Redesigning an antibody against Sm D2

The target was small nuclear ribonucleoprotein Sm D2 from Lotharella: MDDNNSKFGSGPFILLKKSLTASAKIYVLTNDHHKFTGYLRSFDKHCNLIIENVTEIWHEKKKNNKKIITKEKYSPIIFLRGDTIIIVSKFHAN

The starting antibody Fv (numbered sequentially along each chain, with H: for heavy, L: for light and no prefix for target residues): VH: DVHLQESGPGLVKPSQSLSLTCYVTGYSIKSVLFVTWIRQFPGNKLEWMGYILLGGDTAYNPSLKNRISITRDTSKNQFFLKLNSVTAEDTASYYCAAPSAEDILLLKYWGQGTTLTVSS VL: QIVLTQSPAIMSASPGEKVTLTCSASSTVSSSGLYWYQQKPGSSPKLWIYSTSNLESGVPARFSGSGSGTSYSLTISSLEAEDGASYFCHQLYYSLSTFGGGTKLEIK

Modelled complex:
Amino acid sequence: MDDNNSKFGSGPFILLKKSLTASAKIYVLTNDHHKFTGYLRSFDKHCNLIIENVTEIWHEKKKNNKKIITKEKYSPIIFLRGDTIIIVSKFHAN
Amino acid sequence: DVHLQESGPGLVKPSQSLSLTCYVTGYSIKSVLFVTWIRQFPGNKLEWMGYILLGGDTAYNPSLKNRISITRDTSKNQFFLKLNSVTAEDTASYYCAAPSAEDILLLKYWGQGTTLTVSS
Amino acid sequence: QIVLTQSPAIMSASPGEKVTLTCSASSTVSSSGLYWYQQKPGSSPKLWIYSTSNLESGVPARFSGSGSGTSYSLTISSLEAEDGASYFCHQLYYSLSTFGGGTKLEIK
């Protein structure tokens, strides 16, 4: 039962462990430049994440007109693969 | 280890609803983060149906979204599948499955499956 | 959504032969999240290979997995009669799980 806690009590997983224990909202940036904010519900040694109540934000650029359009999508559950993640941090409003 | 077992009625008439139960037991039950339902058609094709997290949030295969409901009773470690308006095309073996704590995206634990036939 | 294609649906081979089963994805998938399952008649699928190339405990060393991007394979270096089964590739992308159609391997 305690494998996740014992395996992730040190190093880069400290943030994930604290966020899971506190049911805290996190921010995740993926390598396709999508940004996810939501509540961490689980993670593993591969940094795979299960996140709930997720807002996904990204930007699209229409051809050479340089107009940037911000897109937003809500998902109740998102599974993120660890190898796609660039940054994980605590979510800070404002 | 986690153990899963499905239970259901075996036979359902067209246009009715099928209802199945997944029983979850084992020492690592608290580390089971979601339960998923998968069905296997007579031609061997596997189809993911949906997930439910322990907190109750669900995600469904879009092809089933208007007919499917997955729920749970955490006090009994039971997970439920309901599929409405069934047809003969819903005849299949139904499995529940769960990930391990080692790779939360891997469906490591599977029940034995229960066959459900839709026939008039 | 990502589609996993396994062809052919049925393959026959004799004991001692080298057999390679393929899994093609409609778009790039993470090799860490590409899995293989073995299923014998009357039984549920069993995890066989995880993260493209790692053998699950109890899987004979004659099995191997490889691949990246959109192309993955499971190889049996010298087929044995007990290897007759259906083999499925599987991936999870965001909240959508996808299985390949499977290849039934028949022993001649």
């Amino acid at each position: 039962m305690d494998d996740n806690n014992s395996k992730f009590g040190s190093g880069p997983f400290i943030l994930l462990k604290k966020s899971l224990t506190a049911s805290a909202k996190i921010y995740v940036l993926t390598n396709d430049h999508h940004k996810f904010t939501g509540y961490l519900r689980s993670f593993d040694k591969h940094c795979n994440l299960i996140i709930e109540n997720v807002t996904e934000i990204w930007h699209e650029k229409k051809k050479n007109n340089k107009k940037i359009i911000t897109k937003e999508k809500y998902s109740p559950i998102i599974f993120l693969r660890g190898d796609t993640i660039i940054i994980v941090s605590k979510f800070h409003a404002n | 280890d986690v153990h899963l077992q499905e239970s259901g009625p075996g036979l359902v008439k067209p246009s009715q609803s099928l209802s199945l139960t997944c029983y979850v037991t084992g020492y690592s039950i608290k580390s089971v983060l979601f339960v998923t339902w998968i069905r296997q058609f007579p031609g061997n094709k596997l189809e993911w149906m949906g997930y439910i997290l322990l907190g109750g949030d669900t995600a469904y295969n879009p092809s089933l979204k208007n007919r499917i409901s997955i729920t749970r009773d955490t006090s009994k470690n039971q997970f439920f599948l309901k599929l409405n308006s069934v047809t003969a095309e819903d005849t299949a073996s139904y499995y529940c499955a769960a990930p391990s704590a080692e790779d939360i995206l891997l469906l490591k634990y599977w029940g034995q499956g229960t066959t459900l036939t839709v026939s008039s | 959504q990502i589609v996993l294609t396994q062809s052919p649906a049925i393959m026959s081979a004799s004991p001692g032969e080298k057999v390679t089963l393929t899994c093609s994805a409609s778009s790039t998938v993470s090799s860490s999240g590409l899995y293989w399952y073995q299923q014998k008649p009357g039984s549920s699928p069993k995890l066989w290979i995880y993260s493209t190339s790692n053998l699950e405990s109890g899987v004979p060393a004659r099995f191997s997995g490889s691949g990246s991007g959109t192309s993955y394979s499971l190889t049996i270096s010298s087929l044995e009669a007990e290897d007759g089964a259906s083999y499925f590739c599987h991936q999870l992308y965001y909240s959508l799980s996808t299985f390949g159609g499977g290849t039934k391997l028949e022993i001649k």

All structures and outcomes here were computed rather than measured, and may not reflect real binding.

Round 1 paired H:L53N in CDR-H2 with L:Y94W in CDR-L3, and computationally the variant bound far less favorably than the starting design, which remained the reference. H:L53 had rested against I50, E52 and I77, and L:Y94 against F36, I78 and L80. The variant could not be placed reliably, so lost hydrophobic contact and a bulkier ring were both possible causes.

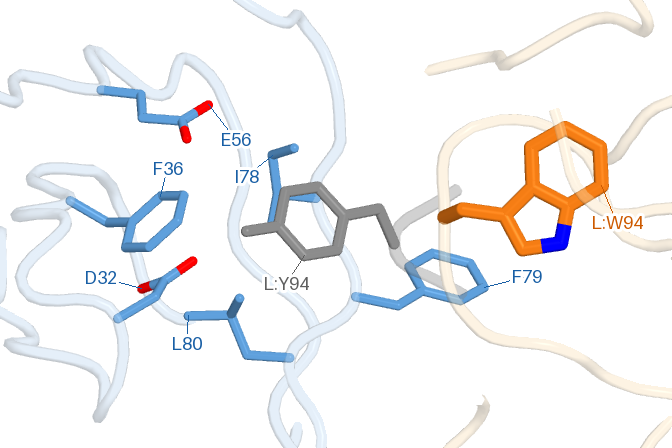
L:Y94W overlaid on the earlier pose near F36, I78 and L80, with the old side chain gray, the new one orange and target residues blue. Only one of the repeated predictions is pictured each time, with dashes for its possible hydrogen bonds; the text goes by what most predictions agree on, which may be fewer bonds.

Round 2 tried H:L53I and L:Y94R, and predicted engagement with the target intensified. The arginine kept the tyrosine's three packing partners, adding a salt bridge to D32 and a backbone-to-backbone hydrogen bond with F79. Its long stem and charged tip seemed to suit a hydrophobic patch with an acidic rim. H:I53 kept E52 and I77 but lost I50. Both substitutions entered the reference.

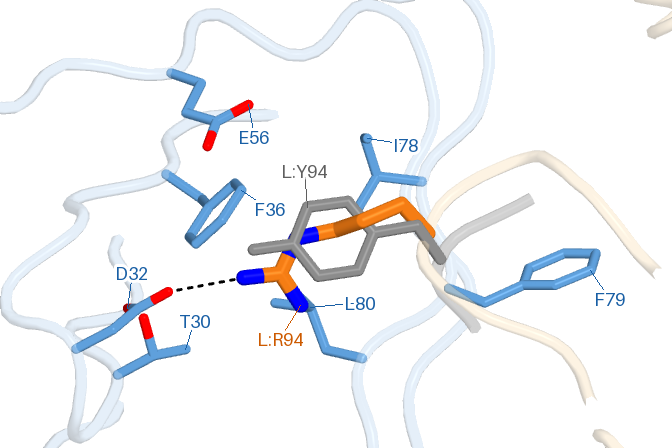
L:Y94R beside D32, F36, E56, I78 and F79.

In round 3, the interface after H:D103A in CDR-H3 was predicted to be far less stable. The aspartate had sat close to the similarly charged D44, which alanine only grazed, and L:R94 gained a salt bridge to E56. Both changes looked helpful, so the contacts did not explain the loss. The aspartate stayed.

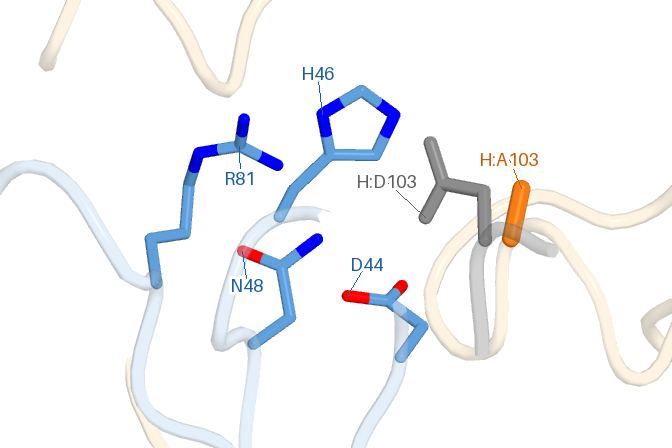
H:D103A near D44, H46, N48 and R81.

Round 4 introduced H:F34W in CDR-H1 and H:D57S in CDR-H2, and the prediction was tighter binding. H:D57 had held a negative charge near E52, whereas serine hydrogen-bonded to that glutamate and still touched I77, plausibly turning repulsion into attraction. H:W34 kept contact with F79 but gave up I50. The pair was carried forward, its separate contributions unresolved.

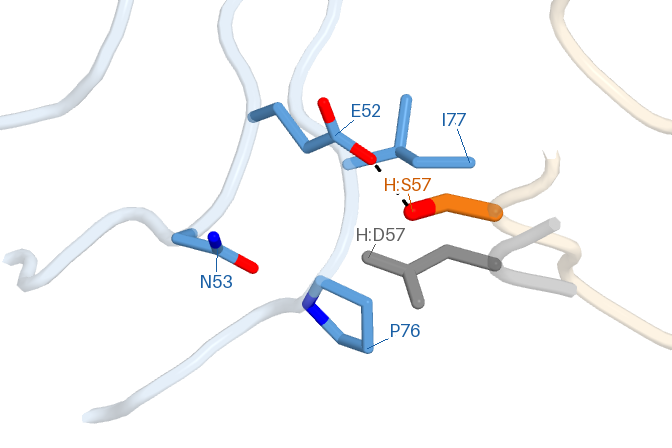
H:D57S beside E52 and I77.

Round 5 combined H:L105R in CDR-H3 with L:S32Q in CDR-L1, and the computed verdict was severe impairment. H:L105 had lain against N48, F79 and R81, while L:S32 hydrogen-bonded to R81 and D83. No dependable pose emerged, and the pair was dropped. The new arginine may have repelled R81, or glutamine may have been too long for serine's bonds.

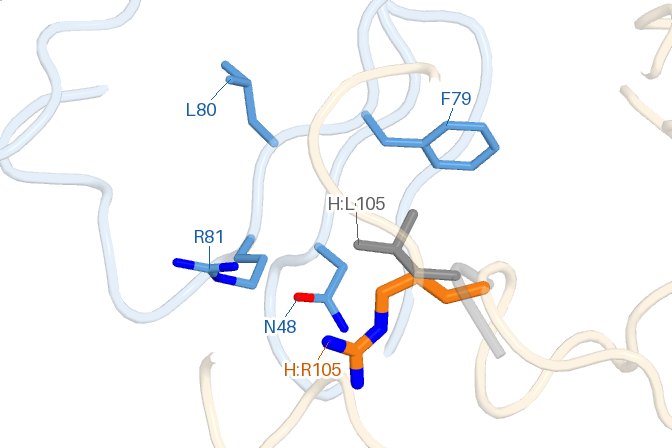
H:L105R near N48, F79 and R81.

For predicted binding, round 6's L:S32L and L:Y93L were detrimental. L:L32 kept the backbone bond to R81 but replaced side-chain hydrogen bonds to R81 and D83 with simple contact against D83, probably a poor trade beside charged residues. In CDR-L3, L:L93 lost the tyrosine's faint touch on D32, and L:S95 lost its bond to the I77 backbone. Neither substitution was kept.

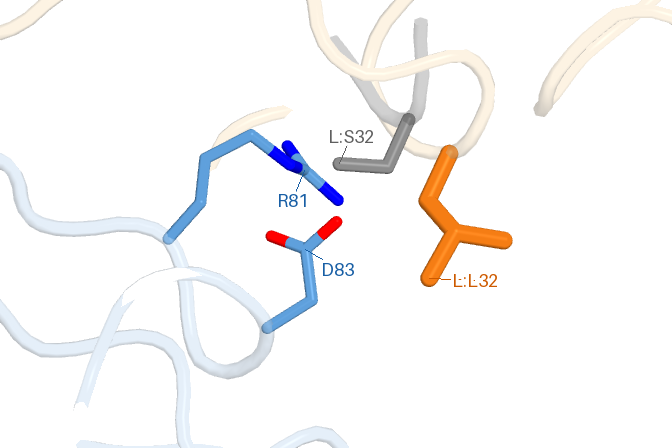
L:S32L beside R81 and D83.

In round 7, the binder carrying H:W34R and H:L105Y was computed to bound far less favorably than the reference. Both original residues had touched F79, so bringing a charge and a hydroxyl toward that hydrophobic ring may have been costly. Without a trustworthy pose or separate tests, neither could be singled out.

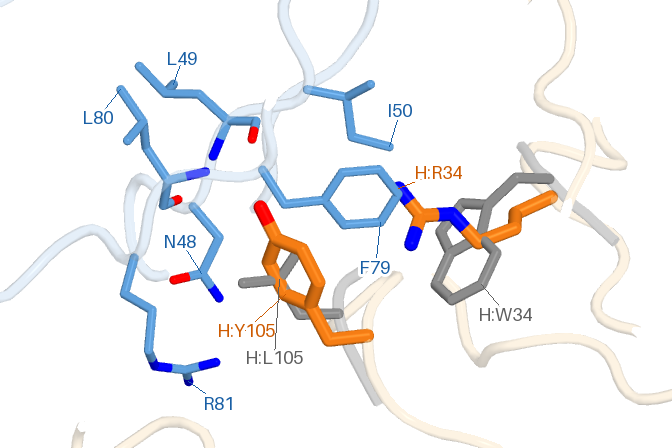
H:L105Y and H:W34R overlaid on the earlier pose near N48, I50, F79 and R81.

With H:K30H and H:I104Y in round 8, modelled engagement faded sharply. Neither residue at H:30 in CDR-H1 made steady contact. In CDR-H3, H:I104 had nestled against S42, F43, D44, N48, L49 and I50. Tyrosine kept the first three and the backbone bond to D44 but lost the rest, suggesting that its ring fitted poorly where a branched chain had sat.

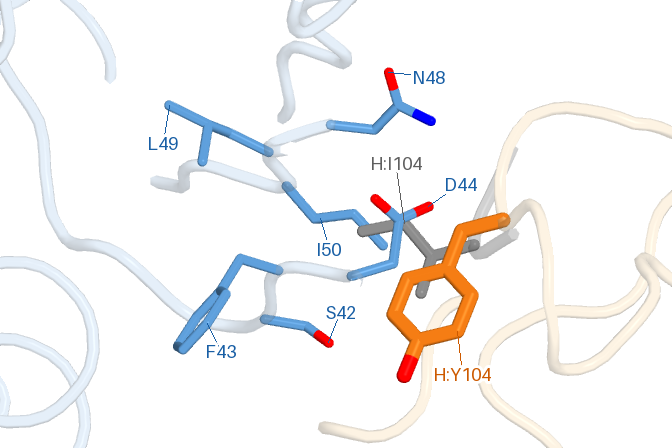
H:I104Y among S42, F43, D44, N48, L49 and I50.

After round 9's H:E102D in CDR-H3, the predicted interface was about as stable as before. Both acids hydrogen-bonded to the target's H46 through the backbone, a contact presumably indifferent to side-chain length. H:D103 gained a bond to N48, but the reference stood.

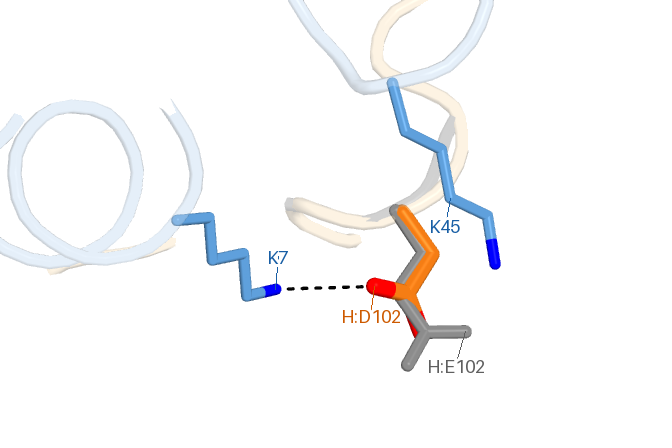
H:E102D near K7 and K45.

Round 10 brought in H:L33Y in CDR-H1 with H:D103G, and the prediction was much looser binding. H:L33 had only brushed S42, and the variant had no reliable pose to inspect. As in round 3, removing H:D103 accompanied a large loss despite its proximity to D44. Glycine may also have made the loop too flexible.

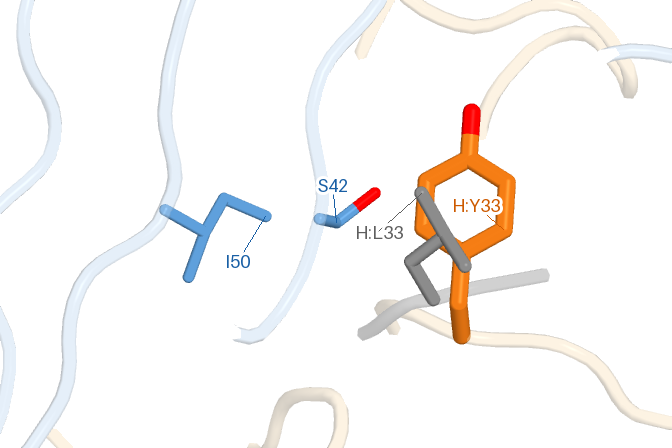
H:L33Y overlaid on the earlier pose near S42 and I50.

When round 11 paired H:L33Y with H:E102Q, the computed verdict was essentially no change. Tyrosine settled against S42 and I50, and glutamine kept the bond to the target's H46 while adding one to K45. Neither was adopted, but tolerance of the tyrosine here pointed to H:D103G as the likelier problem in round 10.

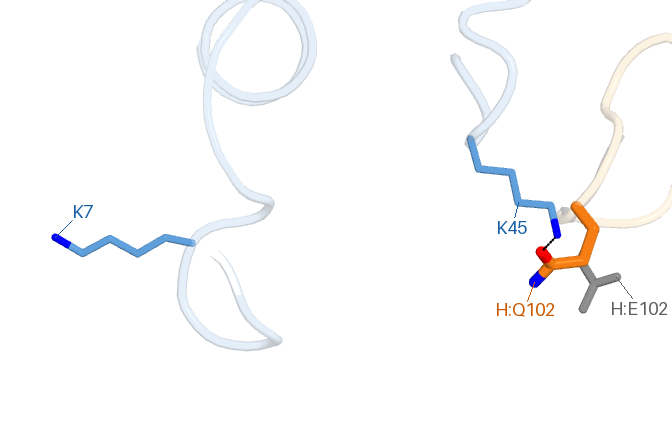
H:E102Q near K7 and K45.

As far as predicted binding went, round 12's H:I104V and H:L105T were neutral. Valine covered less of the target but retained D44, N48, I50 and the backbone bond. Threonine touched F79 and hydrogen-bonded to R81, perhaps offsetting the lost packing. The reference was unchanged.

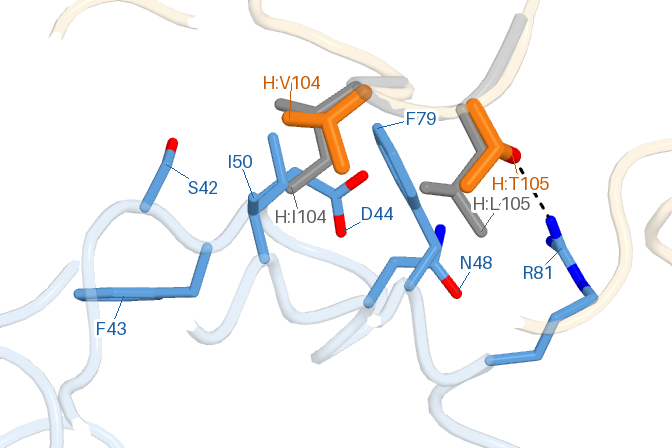
H:I104V and H:L105T near D44, N48, I50, F79 and R81.

Round 13 restored two starting residues through H:W34F and H:I53L, and computationally this binder bound comparably to the reference. Both regained contact with I50, while L:S95 lost its bond to I77. The reference stayed, but the tie suggested that L:Y94R and H:D57S had supplied most of the earlier gains.

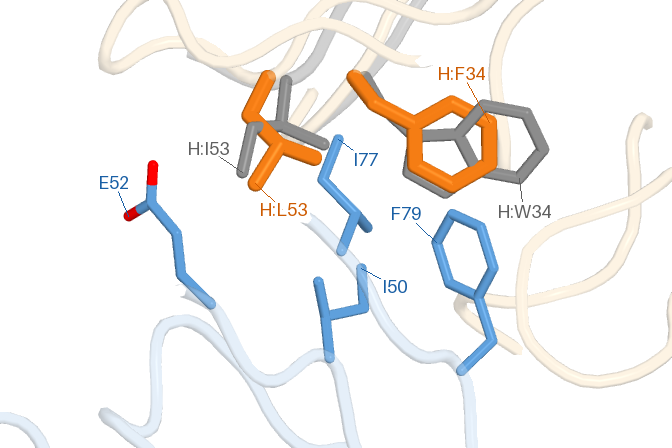
H:I53L and H:W34F beside I50, E52, I77 and F79.

In round 14, with H:L105T and the CDR-L1 substitution L:S30W, expected engagement remained steady. Threonine again bonded to R81, this time touching N48 rather than F79. L:S30 had scarcely reached R81 and D83, whereas tryptophan leaned on N31 and T84. H:D103 also gained bonds to N48 and R81, yet the new contacts brought no net advantage and the pair was set aside.

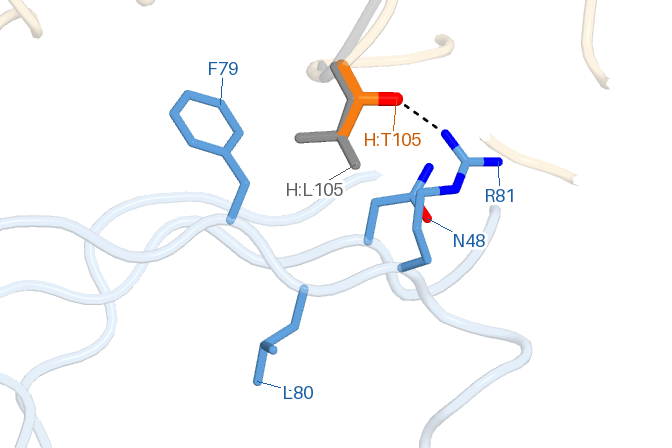
H:L105T near N48, F79 and R81.

Round 15 tested H:I53N alone, and the modelled interface was less stable. Asparagine hydrogen-bonded to E52 but surrendered the packing against E52 and I77, and H:S57 and L:S95 each lost a contact too. One polar bond apparently could not replace the hydrophobic cover of isoleucine or leucine, and H:I53 stayed.

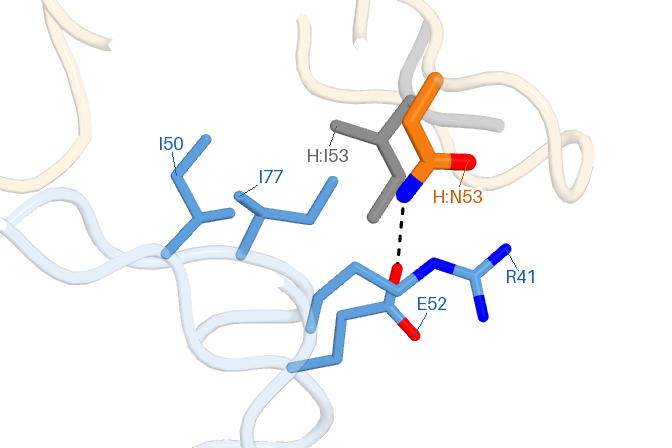
H:I53N near I50, E52 and I77.

Round 16 introduced H:L105F, and predicted binding tightened. Phenylalanine retained N48, F79 and R81 and also reached L80. The broader nonpolar ring probably filled this site better, even though H:I104 slipped away from S42 and F43 and H:E102 lost its bond to the target's H46. This became the reference.

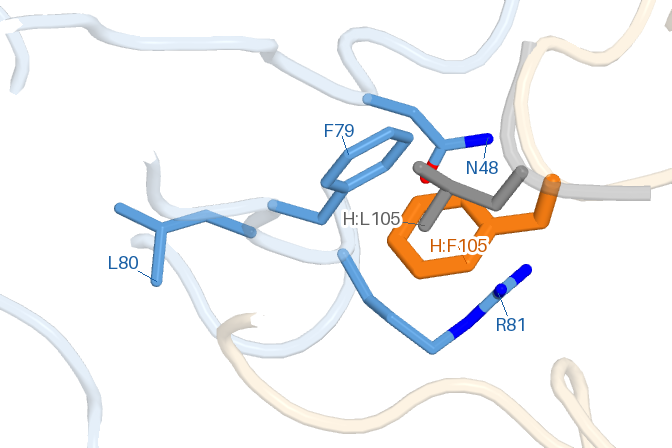
H:L105F against N48, F79, L80 and R81.

For L:S32T in round 17, the computed verdict was no appreciable change. Threonine preserved serine's hydrogen bonds to R81 and D83 and added some packing on D83. Serine stayed, and the contrast with the leucine and glutamine variants suggested that a short side chain with a hydroxyl suited this spot.

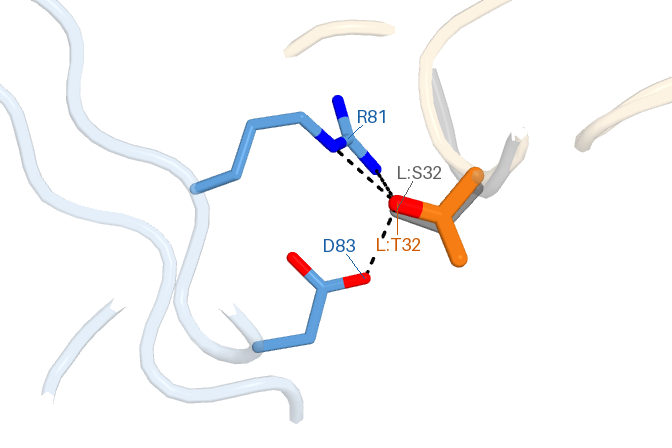
L:S32T beside R81 and D83.

In terms of predicted binding, round 18's H:S57D and H:F105L were detrimental. Aspartate replaced the hydrogen bond to E52 with a close like charge, and leucine no longer reached L80. H:I104 recovered S42 and F43 and H:D103 formed a salt bridge with R81, apparently without making up the difference.

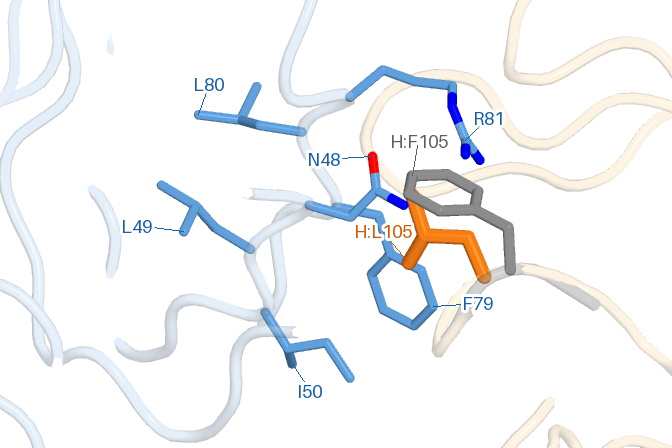
H:F105L near N48, F79, L80 and R81.

The best design overall came from round 16 and was predicted to bind far better than the start. It carried H:F34W, H:L53I, H:D57S, H:L105F and L:Y94R.

Its sequence: VH: DVHLQESGPGLVKPSQSLSLTCYVTGYSIKSVLWVTWIRQFPGNKLEWMGYIILGGSTAYNPSLKNRISITRDTSKNQFFLKLNSVTAEDTASYYCAAPSAEDIFLLKYWGQGTTLTVSS VL: QIVLTQSPAIMSASPGEKVTLTCSASSTVSSSGLYWYQQKPGSSPKLWIYSTSNLESGVPARFSGSGSGTSYSLTISSLEAEDGASYFCHQLYRSLSTFGGGTKLEIK

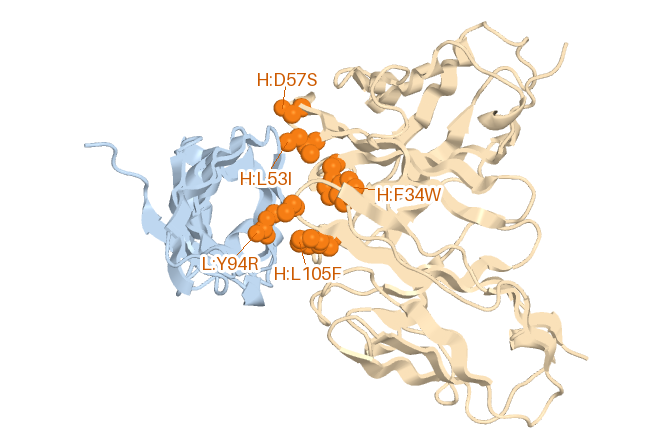
The final complex, with the target pale blue, the binder pale orange and side chains that differ from the start as orange spheres.

The predictions favored nonpolar cover over the target's strands around I50, I77 and F79. That meant leucine or isoleucine at H:53, phenylalanine or tryptophan at H:34, a branched aliphatic residue at H:104, and phenylalanine at H:105, the only gain shown by a single substitution. H:Y51 and L:L92 also touched F79 but were never varied.

Around that core, they favored matching the target's charged residues: arginine at L:94 for D32 and E56, serine rather than an acid at H:57 beside E52, and serine or threonine at L:32 for R81 and D83. H:33 and H:102 tolerated the changes tried when H:D103 was intact. The predictions argued against asparagine at H:53 and against removing H:D103, however awkward its charge looked. On the weaker evidence of paired substitutions, they also disfavored tyrosine at H:104, longer side chains at L:32, arginine at H:34, and arginine or tyrosine at H:105.